# Tuning a minibinder against YtxJ

The target is the bacillithiol system redox-active protein YtxJ from Saprospirales.

Target sequence: MAIQWKPLENLDQIEQIKLRSREIPVLIYKHSNRCHICSITQFRLEDDWAFGANELEAYYLDVIAHRPVSLEVANTFQVHHESPQVLLIMDGECVYDASHLDIQFQELKEEYLAARA

Starting binder sequence: NVMARIWAVFEFLTKMSKMIKKMYKESKNPEEKERLKALLYEQDELFEELDEIMGNDDEDENEEKLEEVKEEIFGNEDMREMMIIFFREIAKR

Computed backbone of the complex, before any changes:
């Protein structure tokens, strides 16, 4: 399945994401265009992606272009900011995060399934 | 080669960051949490330095920069403490 990125560009979207995560799990992916590892990470994540759009909603956050939004995500979900980074949001809370070389689709899927059990 | 060693250091710091974040979440000591948060910021700088080396094509310069990063890691008392904890966890495997 090809991932369908939704842009995360505005502060008010963070509260919308919290509310949405009570219905469908939400993924926030933090990406920096200045980061060589980020390009590798995005490629691997997209190449391995197997969630349908109704299983998980994926947001793409450009941390260079939208630094205030990036900082508020870290504050709201109490996860130290890193790039690249993924945050899995369920019921308004971050239930799993991974950064740098730890970002792997298989682990994300395992954590997704574990959190829904 | 130097790129393989950069990757290995990057992988090491990735595992260290994960451990420090977990310790931060579990700690109930405000002074410990502040110290762990400061370590995470120091690690952020190290990740940026390594990423810059990965984008640079001067191998001799990259060799020197990588050694400087390693000296920052080993010269930091808090990082050495985290390394001891990390390697104890690996030794259990």
């Amino acid at each position: 399945m090809a991932i369908q990125w939704k842009p995360l560009e505005n502060l008010d979207q963070i509260e919308q994401i919290k509310l949405r995560s009570r219905e469908i799990p939400v993924l926030i992916y933090k990406h920096s265009n200045r980061c060589h590892i980020c390009s590798i990470t995005q490629f691997r994540l997209e190449d391995d992606w197997a969630f349908g759009a109704n299983e998980l909603e994926a947001y793409y956050l450009d941390v260079i272009a939208h630094r205030p939004v990036s900082l508020e995500v870290a504050n709201t979900f109490q996860v130290h900011h890193e790039s690249p980074q993924v945050l899995l949001i369920m019921d308004g809370e971050c239930v799993y995060d991974a950064s740098h070389l730890d970002i792997q689709f298989q682990e994300l899927k395992e954590e997704y399934l574990a959190a829904r059990a | 080669n130097v790129m393989a060693r950069i990757w290995a250091v990057f992988e090491f710091l990735t595992k260290m960051s994960k451990m420090i974040k977990k310790m931060y979440k579990e700690s109930k000591n405000p002074e410990e949490k502040e110290r762990l948060k400061a370590l995470l910021y120091e690690q952020d700088e190290l990740f940026e330095e390594l990423d810059e080396i990965m984008g640079n094509d001067d191998e001799d310069e990259n060799e020197e920069k990588l050694e400087e990063v390693k000296e920052e890691i080993f010269g930091n008392e808090d990082m050495r403490e985290m390394m001891i904890i990390f390697f104890r966890e690996i030794a259990k495997r």

All structures and binding outcomes here are computed predictions, not measurements.

## The acidic patch and the His80 loop

Versus the starting design, the K18R/M54I/E71A mutant is probably the stronger binder. On binder helix 1, Lys18 only grazes the target's Asp102, whereas Arg18 lies against it and forms a salt bridge. Ile54 on helix 2 keeps Met54's contact with target Ile37, and position 71 stays clear of the target. Arginine's broad guanidinium group suits a carboxylate and plausibly explains the gain, though no swap is tested alone. This mutant becomes the template, the design on which further swaps are made.

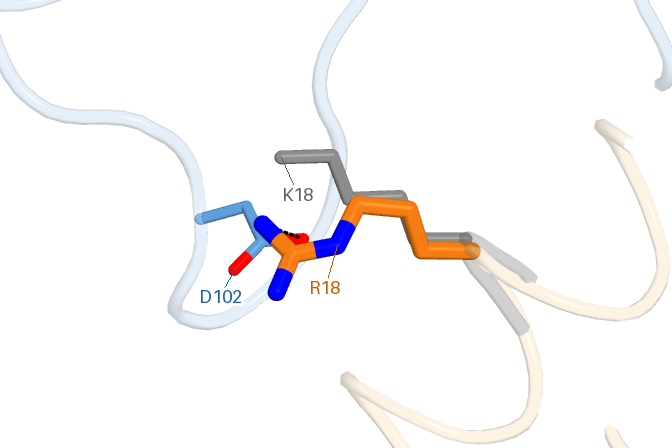
K18R beside target Asp102, with the old side chain gray, the new one orange and target residues blue. Here and below, any dashes link polar atoms that lie close in one sampled model; the discussion ignores those that don't recur across predictions.

L40G/D44N leaves predicted binding about level with the template, which is kept. On helix 2, Leu40's packing against target His80 gives way to a backbone hydrogen bond from Gly40. Asn44 retains Asp44's hydrogen bond to His80, adds one to the backbone of target His81, and removes a negative charge near target Glu82. The polar gains may offset the lost packing.

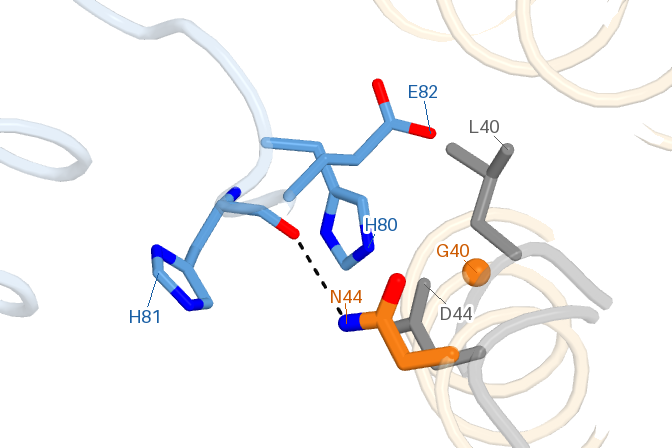
D44N and L40G with target His80, His81 and Glu82.

For binding to the target, K25R/D60E is predicted to be beneficial, and it joins the template. The contacts do not explain why: Arg25 merely brushes target Asp97, as Lys25 does, and position 60 on helix 3 has no lasting contact with either side chain.

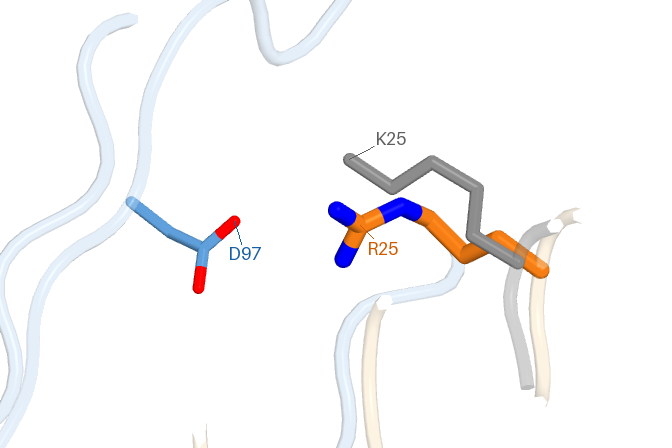
K25R near target Asp97.

For R18V/K21R/F47Y, the computed verdict is a severely impaired binder, and the template stands. The mutant cannot be placed reliably on the target, so only the old contacts offer clues. Val18 cannot reproduce Arg18's salt bridge to target Asp102. The binder's Lys21 pairs with target Glu82 and Asp97 and hydrogen-bonds to Ser99, an arrangement that arginine might not fit despite its matching charge. Tyr47 adds a hydroxyl where Phe47 rests on target His100. Any of these could contribute.

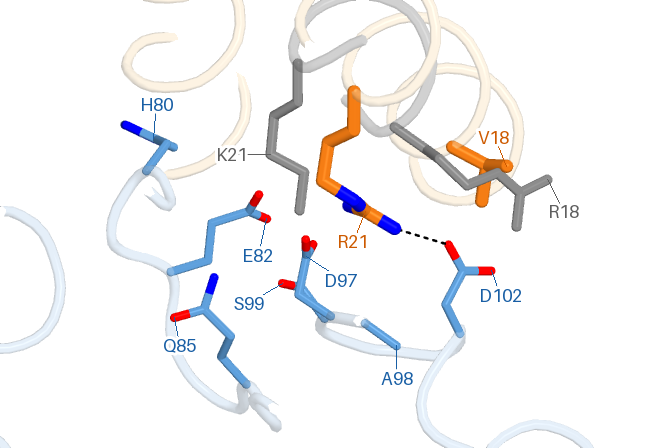
K21R and R18V with target His80, Glu82, Gln85, Asp97, Ala98, Ser99 and Asp102.

## Around the target's histidines

Versus the template, the E11D/D44E mutant is probably a far weaker binder and is dropped. Binder position 11 skims target Leu101 either way. The longer Glu44 trades Asp44's hydrogen bond to target His80 for one to His100 and presses against the like-charged Glu82, while the binder's Phe10 loses its packing on His100. Even a charge-preserving swap can apparently disturb a site if the extra length pushes acid against acid.

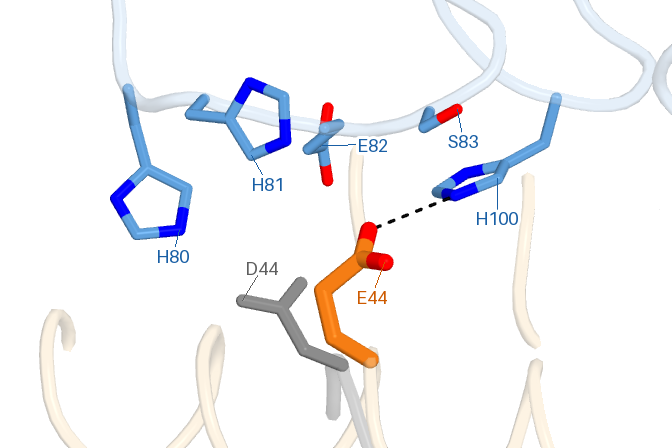
D44E among target His80, His81, Glu82, Ser83 and His100.

Y41S/D51S/G55T leaves the binder much weaker in the prediction, with no dependable binding geometry, so it is discarded. In the template, Tyr41 leans on target His80, and Gly55 just reaches target His36. The binder's Asp51 sits against target Cys35 and His36 and hydrogen-bonds to His36 and to the backbone of His36 and Ile37. An acid is well suited to the exposed amides at the start of a helix. Serine probably cannot replace that anchor, but losing the ring at 41 or adding bulk at 55 could also matter.

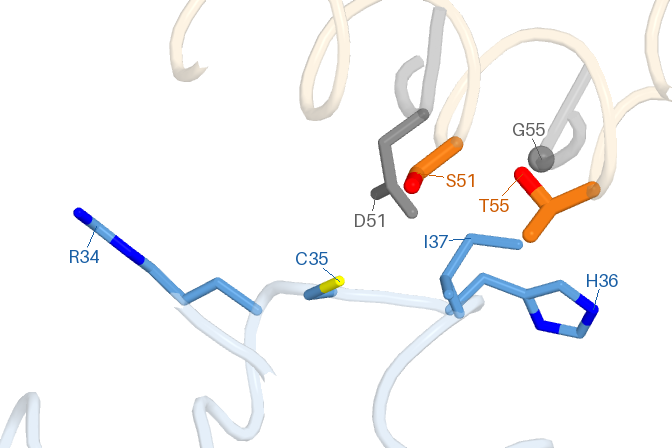
D51S and G55T beside target Arg34, Cys35, His36 and Ile37.

## Helix 1 and the surface around Leu101

For binding to the target, F10Y/R18L is predicted to be highly detrimental and is not kept. No trustworthy complex emerges. The binder's Phe10 normally nestles among target Ile37, His100 and Leu101, where tyrosine would have to accommodate a hydroxyl. Leu18 has no charge to offer target Asp102. Another large loss with a nonpolar residue at 18 casts suspicion on that swap, without clearing Tyr10.

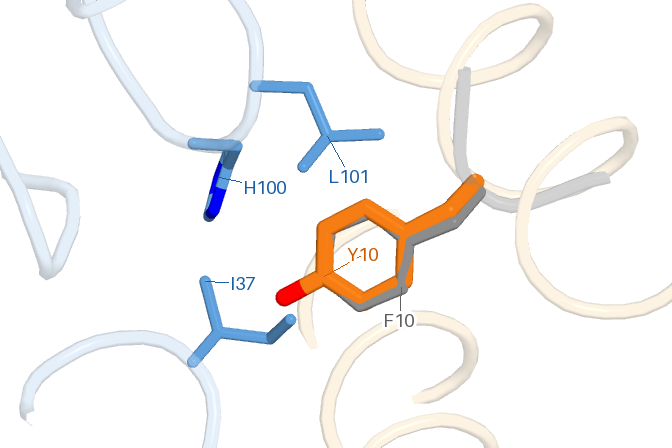
F10Y with target Ile37, His100 and Leu101, the mutant laid onto the earlier design's pose.

The computed verdict on S17G/R18K/M82A is an impaired binder, so the template is unchanged. Gly17 gives up Ser17's hydrogen bond to target Glu82, and glycine also tends to loosen helices. Lys18 again barely reaches target Asp102, suggesting that positive charge alone is not enough here. The binder's Met82, on helix 4, has no stable target contact, nor does its replacement.

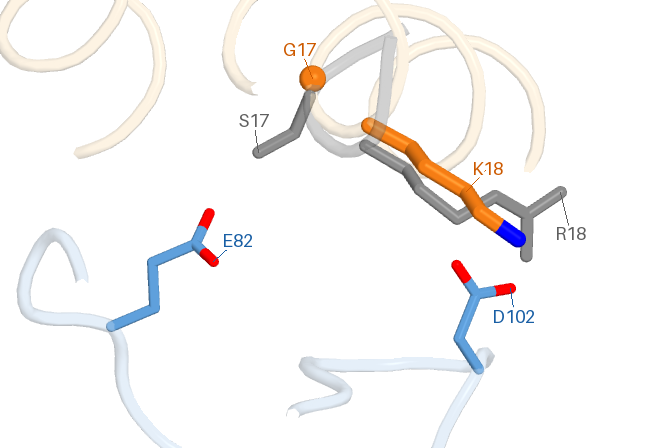
R18K and S17G with target Glu82 and Asp102.

Versus the template, the W7M/F10Y mutant is probably the stronger binder, and it takes over. Met7 keeps Trp7's contacts with target Ile37 and Leu101 but lets go of target Ile40. Tyr10 preserves the ring's packing and adds a hydrogen bond to target His100, while the binder's Glu11 settles against Leu101. Tyrosine can therefore work at 10, which makes R18L the likelier cause of the earlier F10Y/R18L loss, although the slimmer Met7 may help tyrosine fit.

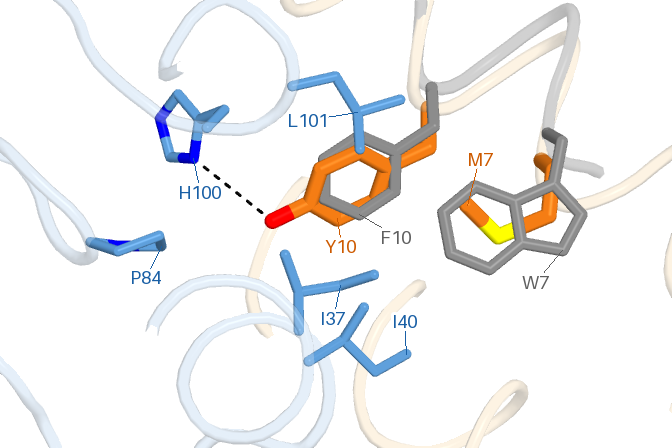
F10Y and W7M with target Ile37, Ile40, Pro84, His100 and Leu101.

E11A/K37Q leaves the binder stronger in the prediction, and both swaps are carried forward. Ala11 has only a glancing contact with target Leu101, less than Glu11, and binder position 37 makes no consistent contact before or after. The contacts offer no clear reason for the gain. Removing a charge beside a hydrophobic side chain, or alanine's preference for helices, might contribute.

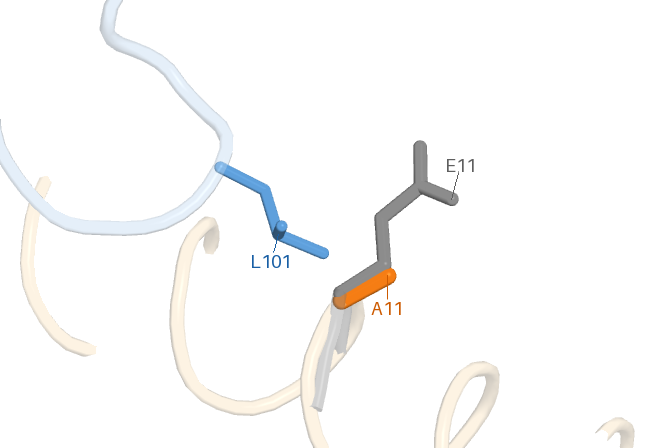
E11A next to target Leu101.

## The rim of the interface

For binding to the target, L40M/E64R is expected to be neutral and is not adopted. Met40 covers target His80 as Leu40 does, so these similarly sized hydrophobic side chains appear interchangeable. The charge reversal at binder position 64, on helix 3, involves no steady contact with the target.

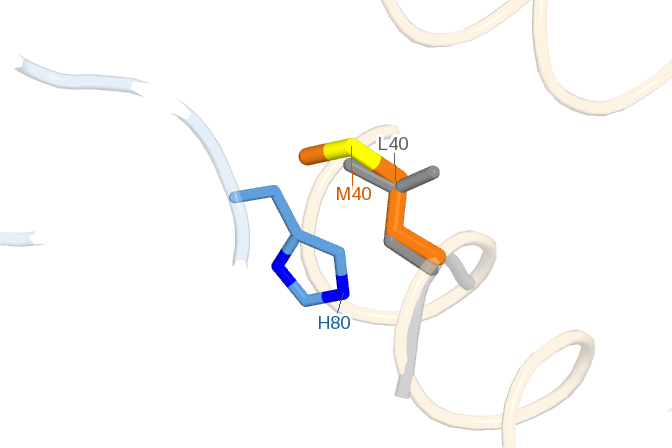
L40M against target His80.

For E26A/A38S, the computed verdict is an equivalent binder, and the template stays. Neither binder position engages the target, before or after. The binder's Arg25, next to one swap, now forms a salt bridge with target Asp97, but an added contact need not bring a net gain.

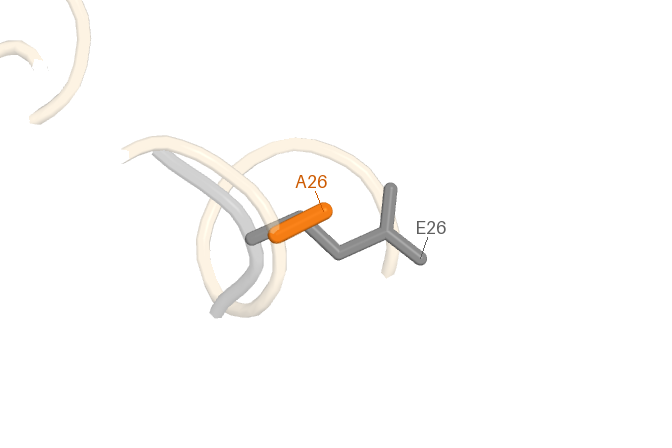
E26A, with no target residue close enough to be drawn.

Versus the template, the L40R/I85E mutant is probably the weaker binder and is set aside. Arg40 still lies against target His80, and the binder's Gln37 gains a hydrogen bond to that residue. However, the binder's Lys21 loses its packing on target Glu82 and its hydrogen bond to Ser99. Binder position 85 is outside the interface, but replacing isoleucine with an acid could unsettle the helical bundle. Either swap might cause the shift at Lys21.

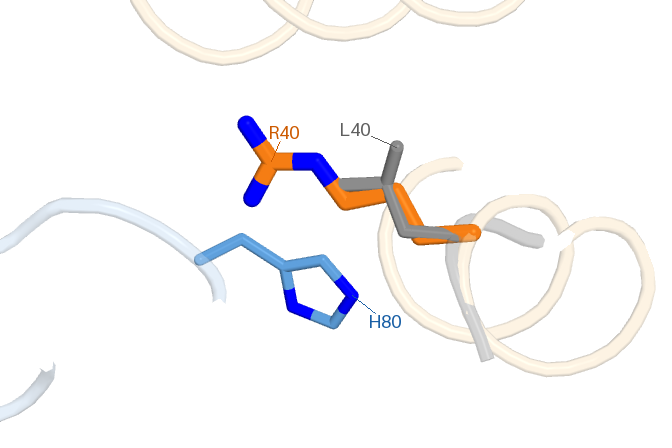
L40R against target His80.

## The ring and the charges of helix 1

Y10V/K15N/L40S leaves the binder far weaker in the prediction and is rejected. Val10 still meets target Ile37 and Leu101, but loses both the packing and the hydrogen bond that Tyr10 makes with His100. Asn15 gives up the salt bridge that the template's Lys15 forms with target Asp102. Ser40 stays in touch with target His80, and the binder's Ile54 gains contact with target His36. The losses at 10 and 15 look the likeliest causes, though they cannot be separated.

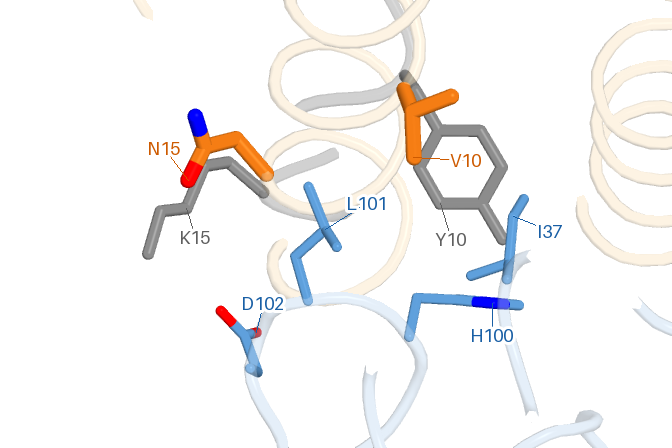
Y10V and K15N with target Ile37, His100, Leu101 and Asp102.

For binding to the target, K15N/K21Y is predicted to be very detrimental, and the template remains. The mutant finds no convincing position on the target. Both swaps remove positive charges that face target acids: Lys15 pairs with Asp102, and Lys21 with Glu82 and Asp97. A bulky, neutral tyrosine seems poorly suited to Lys21's polar site, but K15N also appears in the preceding large loss and may share the blame.

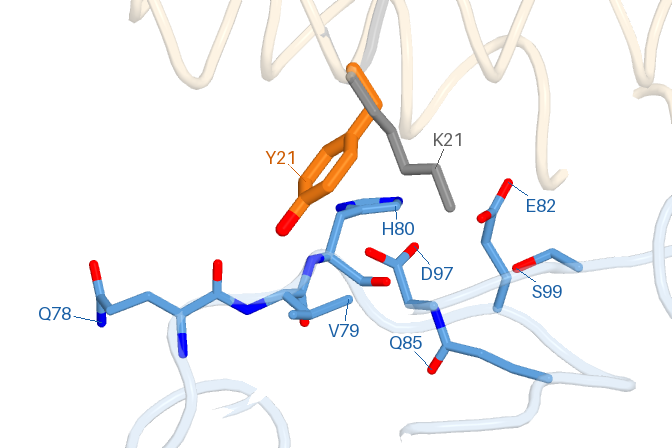
K21Y with target Gln78, Val79, His80, Glu82, Gln85, Asp97 and Ser99, the mutant laid onto the earlier design's pose.

The computed verdict on R18E/L40M is a greatly impaired binder, and it is not retained. The template's Arg18 now bridges to both Asp102 and Glu107 of the target. Glu18 instead sets a negative charge beside Asp102, and the binder's Tyr10 loses its hydrogen bond to target His100. Met40 keeps its contact with target His80 and was tolerated earlier, so the charge reversal is very probably responsible.

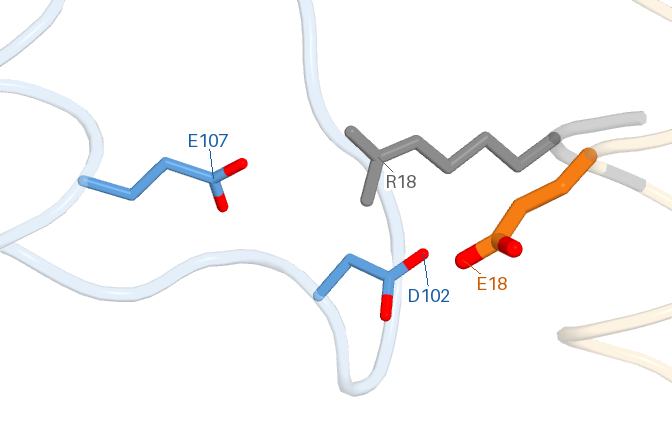
R18E near target Asp102 and Glu107.

## What YtxJ wants from a binder

The best design is the template reached with E11A/K37Q, carrying W7M/F10Y/E11A/K18R/K25R/K37Q/M54I/D60E/E71A. It is predicted to bind far better than the starting design, with a confidently modelled interface.

Final binder sequence: NVMARIMAVYAFLTKMSRMIKKMYRESKNPEEKERLQALLYEQDELFEELDEIIGNDDEEENEEKLEEVKAEIFGNEDMREMMIIFFREIAKR

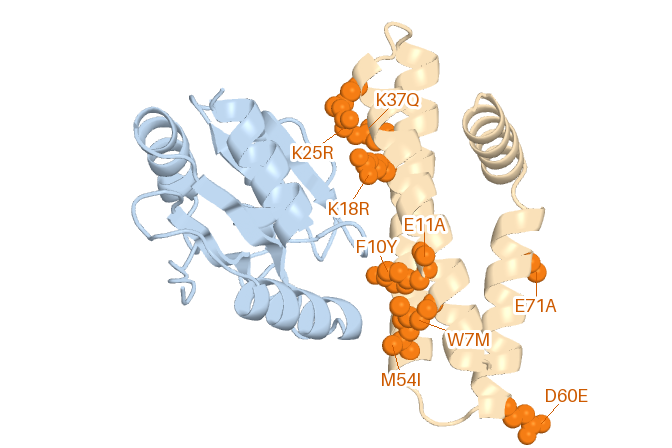
The final complex, with the target pale blue, the binder pale orange and side chains that differ from the start as orange spheres.

The predictions favor positive charges along binder helix 1, facing the target's acids. Arg18 has the best support, pairing with target Asp102 and Glu107. Lys15 also serves Asp102, Lys21 spans target Glu82, Asp97 and Ser99, and Ser17 offers a hydroxyl to Glu82.

Beside these charges, they favor covering target Ile37, His100 and Leu101 with the binder's Met7, Thr14, Phe47, Ile54 and an aromatic ring at 10. Tyrosine there, accompanied by Met7, also hydrogen-bonds to His100. On helix 2, they favor keeping Asp51 against target His36 and Ile37, and Tyr41 and a short polar residue at 44 against target His80. Binder position 40 accepts leucine or methionine, and even glycine alongside Asn44.

The predictions argue against nonpolar or acidic residues at binder position 18, a longer acid at 44, a small side chain at 10, and removing the lysines at 15 and 21 or the aspartate at 51. Because every mutant combines swaps, these preferences for single positions remain inferences.